Substitutions in a minibinder directed at ribosomal protein uL10

The binder covers a long, largely hydrophobic surface of the large ribosomal subunit protein uL10. Most of this surface is helical, with loops and a short piece of strand at one end and several charged side chains along its course. The binder is a 70-residue protein that lays two helices against it. All structures and binding outcomes described here come from computation, and none has been measured.

Target sequence: MAITRKKKEEVVAKVRGIAKDAATIVFANFKGLTVAEATEMRKALRTENIGYAVVKKSLIRRGLEEAKFEGTAPELEGEIALVWGKDELGPARALAVFVKKFGEHLAFAGGVFGGKFVGKEEIASIAAIPGLDTLRAQFVQLINSPLQRFAVVLSERAKQSAQG

Starting binder sequence: SDEAREEIEEALDEWFDDLYDRYDDFMEDIRAEYVSTLGGRGAPEADEIEEALREELDEIHEDFWDAVFN

Here is the predicted structure of the unmutated complex.
């Protein structure tokens, strides 16, 4: 039994809802992704409240049409999934973990960021930008040596005072 | 012991001046990366990070001062 017109309309409506509600949409190209790999990825994305859906590119185009995003939609080839969320950087960061882990089976294909279509290289750069927790750890590393040297100074002054 | 206190105060001042300089340099680089990568949306994101890290550094500074002098 062929896919019904009603089912196609349901998918387009879903994409329209995503375009309206999501802060960021990522297009992912997957080729040869195993069932086990896909299951692992979907579970991780669901835990972070990040949506995932496989959608034909023609239905993606129809669903995004009304949002009138700036720029030119990236050229989508192969099998495409939408990865989306309300967090501006979350979808790209979460997918990047699996792009690295699954190698040639999963790749960025572009996205929508800030109301604008972005290419695969741009969305990958957005995914790589460090967040607050990462930056906090990096900053702590930068200040650790000065604090250790200061602690030595305090210990020596306390020792001198006690020996008085 | 007035001399010992003054030496510790001077060391604390110099070391935290260095830490605030390191913070300034770190945030300058991060802000540039955020703006370069995210465009206009990068500035408010970098502002939030700057505020959070500055508050952390200020707290460390206050805690060390209290530990030495209170």

Each variant is made from, and compared with, the best design so far, called the incumbent. All substitutions are in the binder, and every residue named with a number above 70 belongs to the target.

The first variant changes A to L at position 11, in the first helix, where alanine only grazes target F150. Predicted affinity rises, and the variant becomes the incumbent. The leucine brushes target R157, while binder L53 loses its packing against L132. These contacts do not explain the gain.

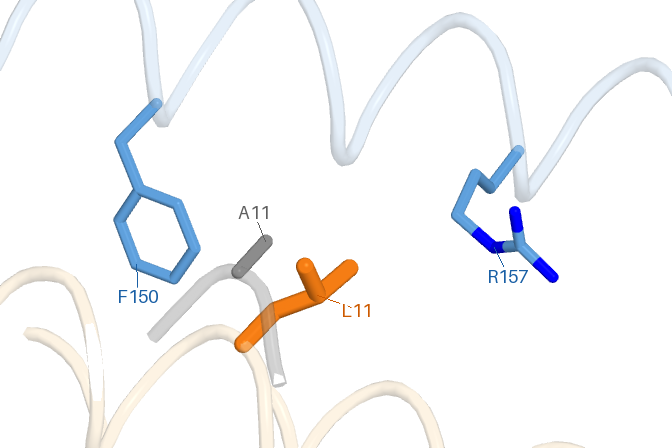
A to L at position 11, with the old side chain in gray, the new one in orange, and target F150 and R157 in blue. Only one of the repeated predictions is pictured each time, with dashes for its possible hydrogen bonds; only those that persist from model to model count as bonds in the text.

W to R at position 15 replaces a tryptophan that rests on target F150. Predicted affinity is essentially unchanged, and the incumbent stays. Arginine also lies against F150, and binder F64 gains a contact with A151. The aliphatic part of arginine may stand in adequately for the ring.

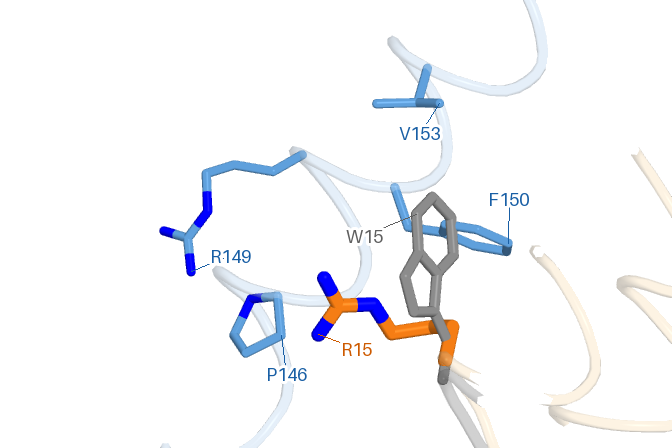
W to R at position 15, with target P146, R149, F150 and V153.

T to D at position 37 alters a first-helix residue that sits against target I126 and I129. By the model, this variant is far less likely to bind, and it is discarded. It cannot be placed on the target with confidence, so its contacts are unknown. A plausible cause is the cost of pressing a carboxylate against two isoleucines.

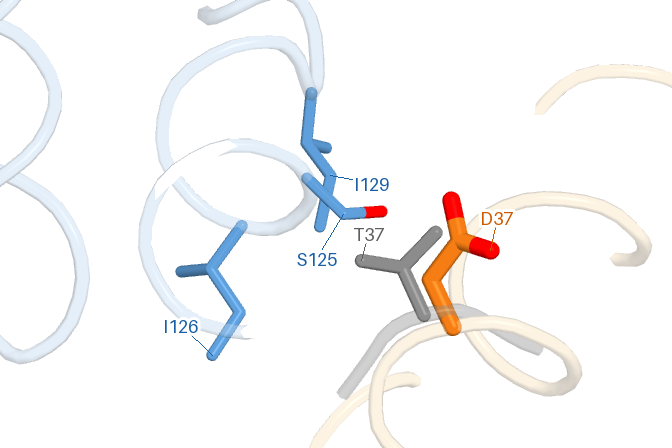
T to D at position 37, with target S125, I126 and I129.

One helical turn away, E to D at position 33 shortens a side chain that leans on target I129. Predicted affinity holds steady, and E33 is retained. Aspartate hardly reaches I129, and binder L19 gains a contact with F150 as L12 loses one. Close packing by residue 33 seems to contribute little.

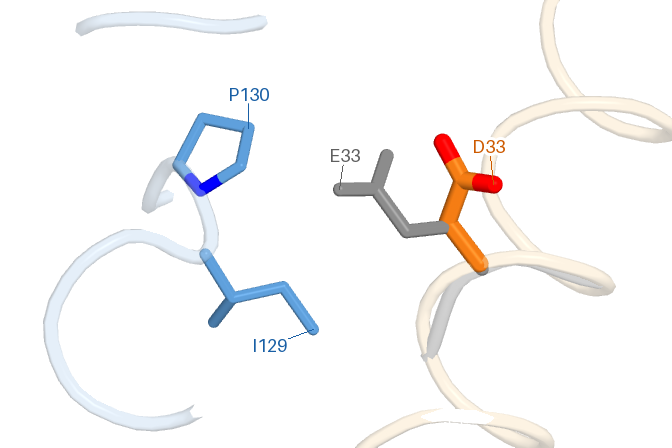
E to D at position 33, with target I129 and P130.

The next variant combines W to L at position 15 with I to V at position 30, whose original residues contact target F150 and L135, respectively. The pair is expected to enhance affinity, and both substitutions are carried forward. L15 meets P146 as well as F150, and V30 stays on L135. Binder I8 gains packing against L154 and Y34 against L135, although R22 comes near the like charge of R149. Smaller hydrophobic side chains may let the first helix settle more closely, but neither substitution can be credited separately.

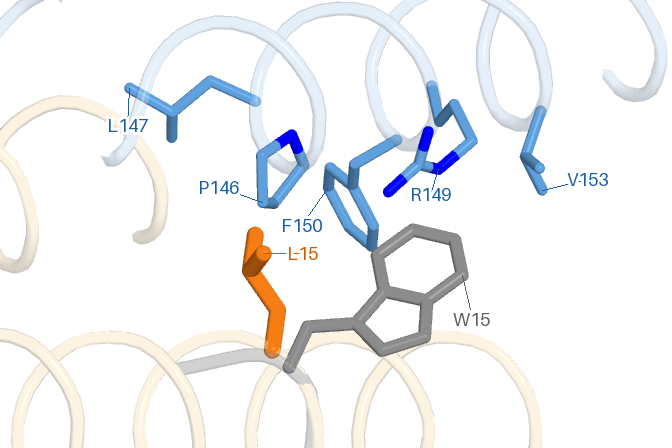
W to L at position 15, with target P146, L147, R149, F150 and V153.

V to Y at position 30 puts an aromatic ring where valine touches target L135. Predicted affinity decreases, so valine stays. Tyrosine keeps the L135 contact, and binder E45 gains a salt bridge with R93. However, binder Y34 loses its hydrogen bond to the P130 backbone and shifts its packing from L135 to P130, while E33 leaves I129. The larger side chain probably crowds its neighbors out of position.

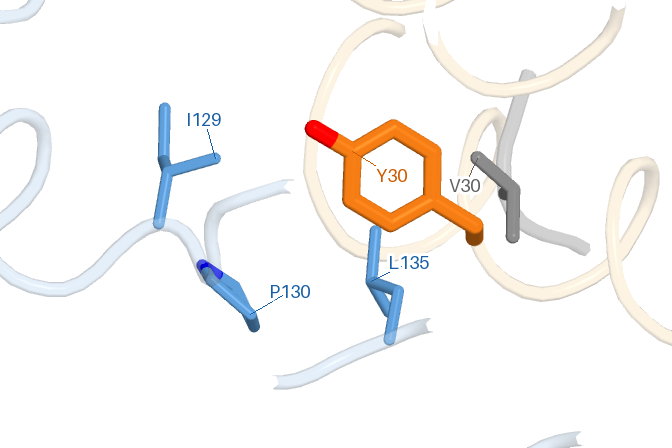
V to Y at position 30, with target I129, P130 and L135.

In the second helix, E to Y at position 45 replaces a glutamate lying close to another negative charge, target E88. Predicted affinity increases, and this variant is the new incumbent. Tyrosine forms a hydrogen bond with E88 and packs against L89, while binder Y34 and R41 lose packing against L135 and E88, respectively. The gain likely comes from exchanging a repulsion for a neutral side chain that suits both a polar and a hydrophobic neighbor.

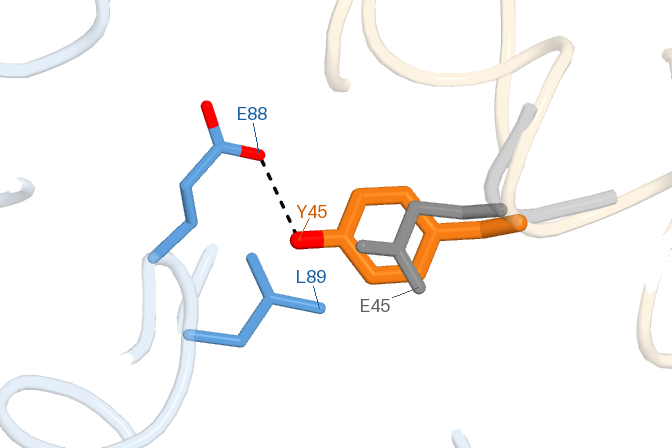
E to Y at position 45, with target E88 and L89.

Y to L at position 34 is tested together with E to Q at position 56. In the incumbent, Y34 lies on target I129 and hydrogen bonds to R93 and the P130 backbone, while E56 packs against R136 and forms a salt bridge with it. Predicted affinity falls sharply, and neither substitution is kept. L34 retains only the I129 contact, and Q56 holds R136 through a hydrogen bond. Binder E33 and R41 also lose packing against I129 and F113, respectively. Weaker polar interactions at either position could be responsible.

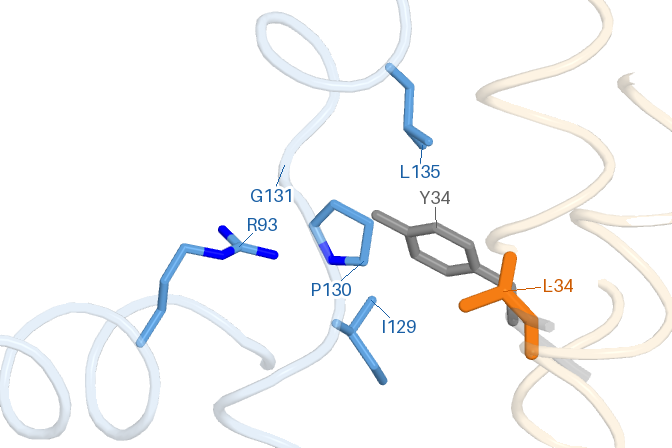
Y to L at position 34, with target R93, I129, P130, G131 and L135.

Y to R at position 34 changes only the tyrosine that links target R93, I129 and P130. The substitution is expected to reduce affinity greatly and is dropped. Arginine preserves the I129 packing and the backbone hydrogen bond but makes no bond to R93, and binder E33 and I60 lose their respective contacts with I129 and L147. The backbone bond thus appears insufficient, and a positive charge near R93 may add a penalty.

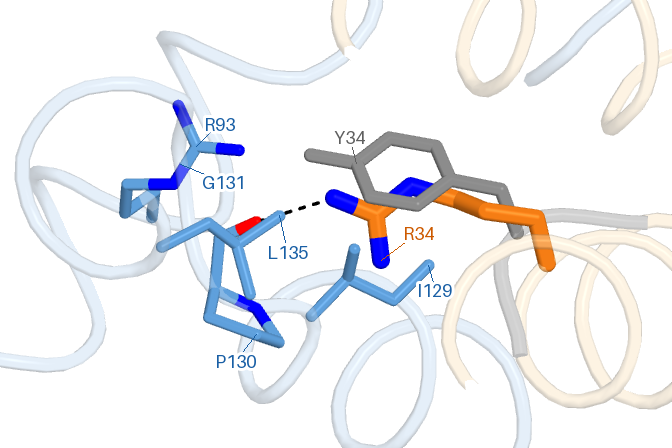
Y to R at position 34, with target R93, I129, P130, G131 and L135.

V to R at position 30 introduces a long, charged side chain in place of the valine on target L135. The model makes binding much less likely, and the incumbent stands. Arginine only skims L135, binder F26 loses that contact, and Y34 loses both hydrogen bonds. Binder Y45 now reaches I129 and the P130 backbone, evidently without compensating. As with tyrosine at position 30, a large residue seems to disturb Y34, and charge beside a leucine may worsen the effect.

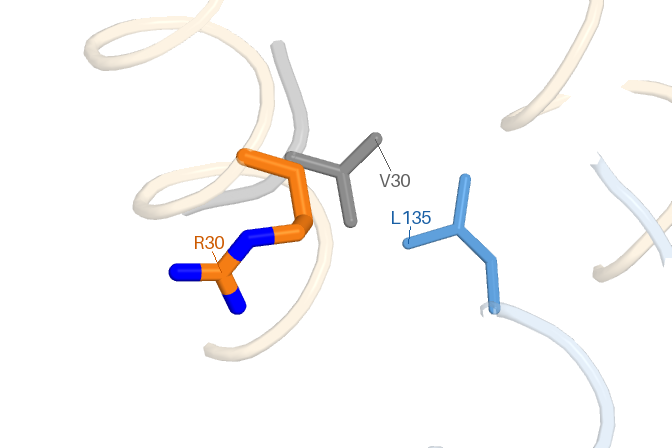
V to R at position 30, with target L135.

Another variant pairs I to L at position 8 with F to L at position 16. I8 contacts target L154, whereas F16 makes only glancing contact with L147. Predicted affinity is about the same, and the pair is not adopted. L8 reaches F150, L154 and R157, L16 has no consistent target partner, and binder R22 gains packing against L142 and I143. Either the added contacts are worth little or the two substitutions offset each other.

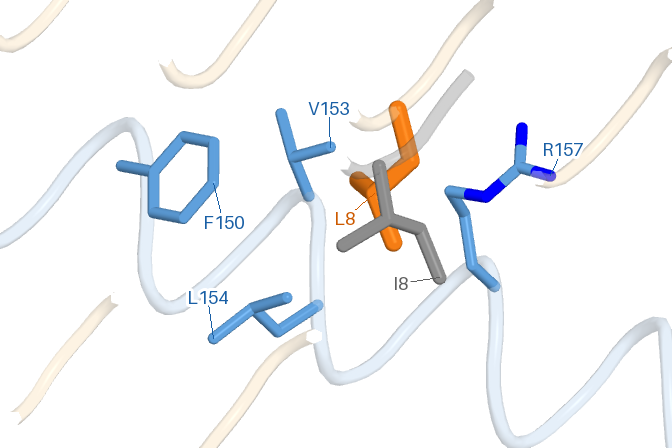
I to L at position 8, with target F150, V153, L154 and R157.

Y to W at position 34 enlarges the aromatic residue that rests on target I129 and bonds to R93 and P130. Predicted affinity decreases steeply, and tyrosine is retained. Tryptophan still covers I129 but makes neither hydrogen bond, while binder E33 comes away from I129 and T37 from I126. Together with the leucine and arginine variants, this suggests that the site needs both the size of tyrosine and its hydroxyl group.

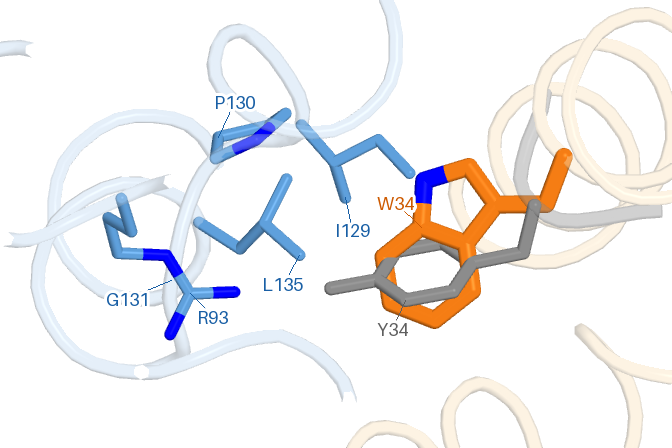
Y to W at position 34, with target R93, I129, P130, G131 and L135.

R to H at position 41, early in the second helix, replaces a residue that forms a salt bridge with target E88 and lies across F113 and G114. No appreciable change in affinity is predicted, so R41 remains. Histidine keeps both packing contacts and hydrogen bonds to E88. A polar partner for that glutamate appears to serve about as well as a charged one.

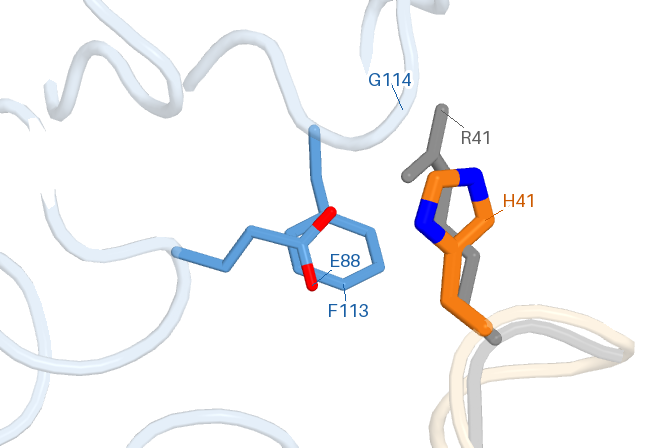
R to H at position 41, with target E88, F113 and G114.

R to H at position 22 removes an arginine that hydrogen bonds to the backbone of target L142, touches P146 and sits near R149. The variant is about as likely to bind as the incumbent, by the model, and is set aside. Histidine makes only faint contact with F139 and L142. Relief of the repulsion with R149 may balance the lost interactions, or the position may simply matter little.

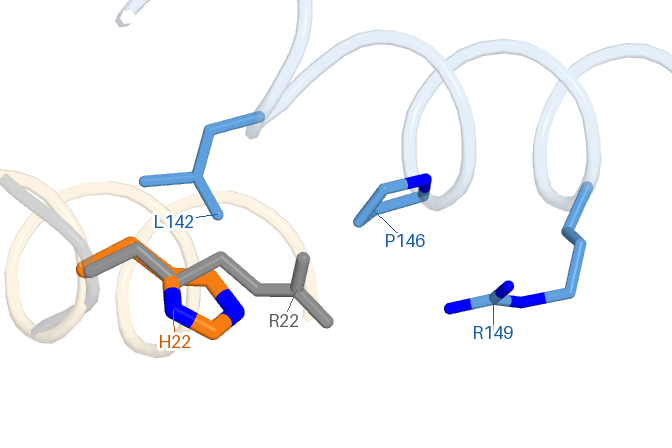
R to H at position 22, with target L142, P146 and R149.

L to P at position 38 is combined with E to D at position 56. L38 nestles among target L89, F113, I126 and I129, and E56 pairs with R136. Predicted affinity falls by a wide margin, and the incumbent is unchanged. The model finds no reliable arrangement of the complex. Proline could distort the end of the first helix and leave the hydrophobic cluster unfilled, although this variant does not separate the two substitutions.

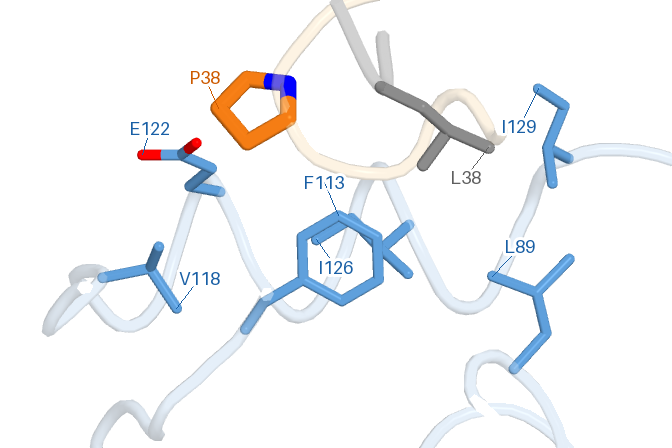
L to P at position 38, superimposed on the incumbent's pose, with target L89, F113, V118, E122, I126 and I129.

L to V at position 38 comes with A to R at position 52, changing the leucine in that same cluster and an alanine on target L132. The combination is expected to reduce affinity severely and is rejected. V38 touches only F113, having lost L89, I126 and I129, whereas R52 maintains the L132 contact. The short reach of valine is the more visible explanation, but a cost from the arginine cannot be excluded.

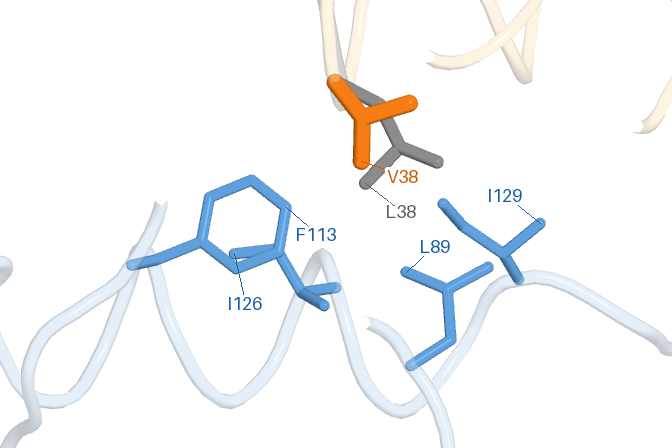
L to V at position 38, with target L89, F113, I126 and I129.

Y to W at position 34 is next joined by L to E at position 53. Y34 engages target R93, I129 and P130, and L53 lies along R136. By the model, the variant is far less likely to bind, and it is not kept. Its placement is too uncertain for contacts to be assigned. Because tryptophan alone already causes a large predicted loss, the effect of the glutamate cannot be judged.

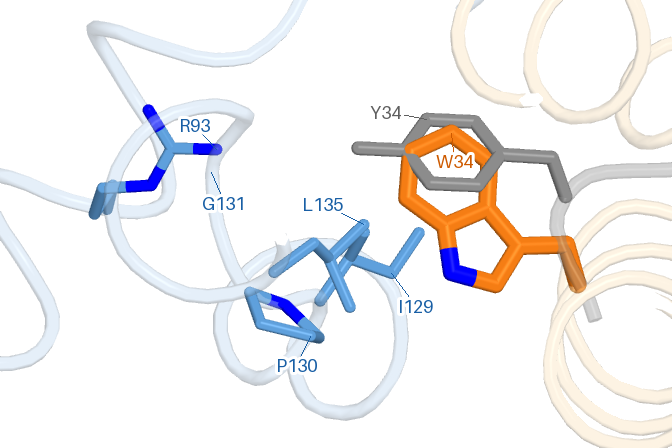
Y to W at position 34, shown beside target R93, I129, P130, G131 and L135.

E to D at position 56, on its own, shortens the acidic side chain that packs and pairs with target R136. Predicted affinity stays level, and E56 is retained. Aspartate gives up the packing but preserves the salt bridge, so side-chain length seems unimportant here. This points to proline at position 38 as the likely main cause of the loss when the two were combined.

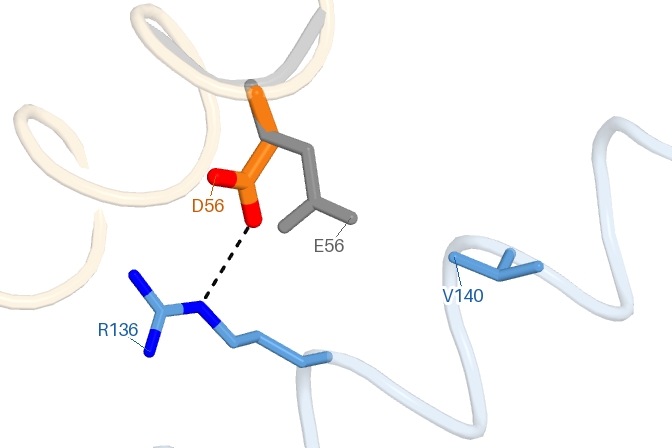
E to D at position 56, with target R136 and V140.

L to E at position 19 places a charge where leucine contacts target I143, P146 and L147. Predicted affinity scarcely moves, and the incumbent is kept. Glutamate still lies against I143 and L147. Binder L15 and F16 gain contacts with L147 and E56 with V140, while E7 loses its salt bridge to R157 and R22 its bond to the L142 backbone. The methylene groups of glutamate may supply enough packing, with the other shifts roughly canceling.

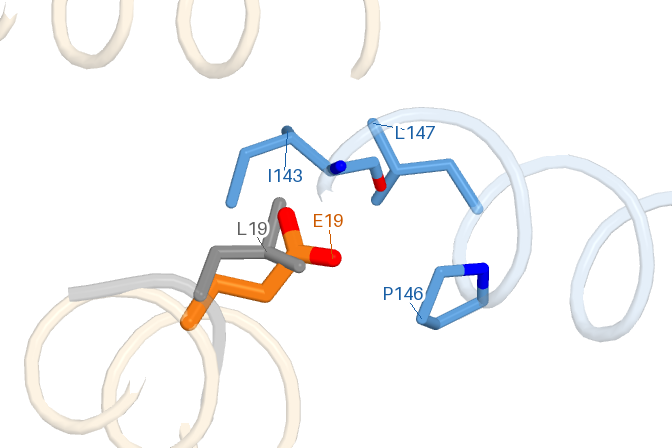
L to E at position 19, with target I143, P146 and L147.

The best design overall carries A to L at position 11, W to L at position 15, I to V at position 30 and E to Y at position 45. Its predicted affinity is far higher than that of the starting design, and its interface is modelled with confidence. In this complex, binder L11 packs against target F150.

Final binder sequence: SDEAREEIEELLDELFDDLYDRYDDFMEDVRAEYVSTLGGRGAPYADEIEEALREELDEIHEDFWDAVFN

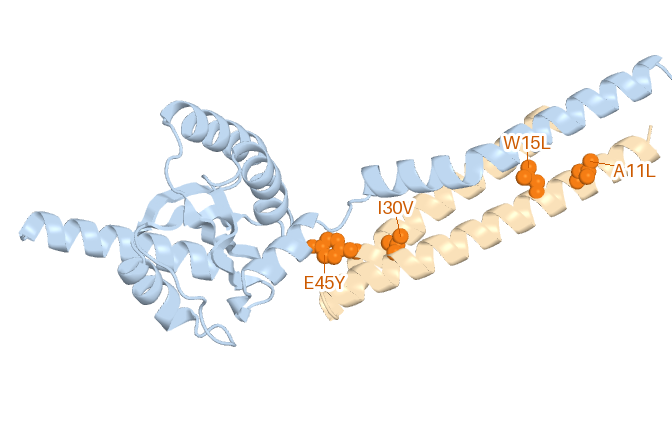
The final complex, with the target in pale blue, the binder in pale orange, and side chains that differ from the start as orange spheres.

The predictions favor, above all, a close fit around the target loop containing I129 and P130 and the adjoining hydrophobic cluster. They prefer tyrosine at binder position 34, bonded to R93 and the P130 backbone, and leucine at position 38, reaching L89, F113, I126 and I129. Position 37 is served by uncharged threonine, and position 30 by a compact aliphatic residue on L135 that leaves room for Y34. At position 45, tyrosine is favored over a negative charge beside E88.

Along the rest of the site, the favored design covers the target surface from F139 to L154 with hydrophobic side chains, including leucines at positions 11 and 15. Binder Y23, F26 and F64 take part but are not varied here. The predictions tolerate the individual alternatives tried at positions 19, 22 and 33, and accept shorter residues at positions 41 and 56 that still engage E88 and R136. They disfavor bulky residues at position 30, aspartate at position 37, every tested replacement of Y34 and, on the evidence of paired substitutions, proline or valine at position 38.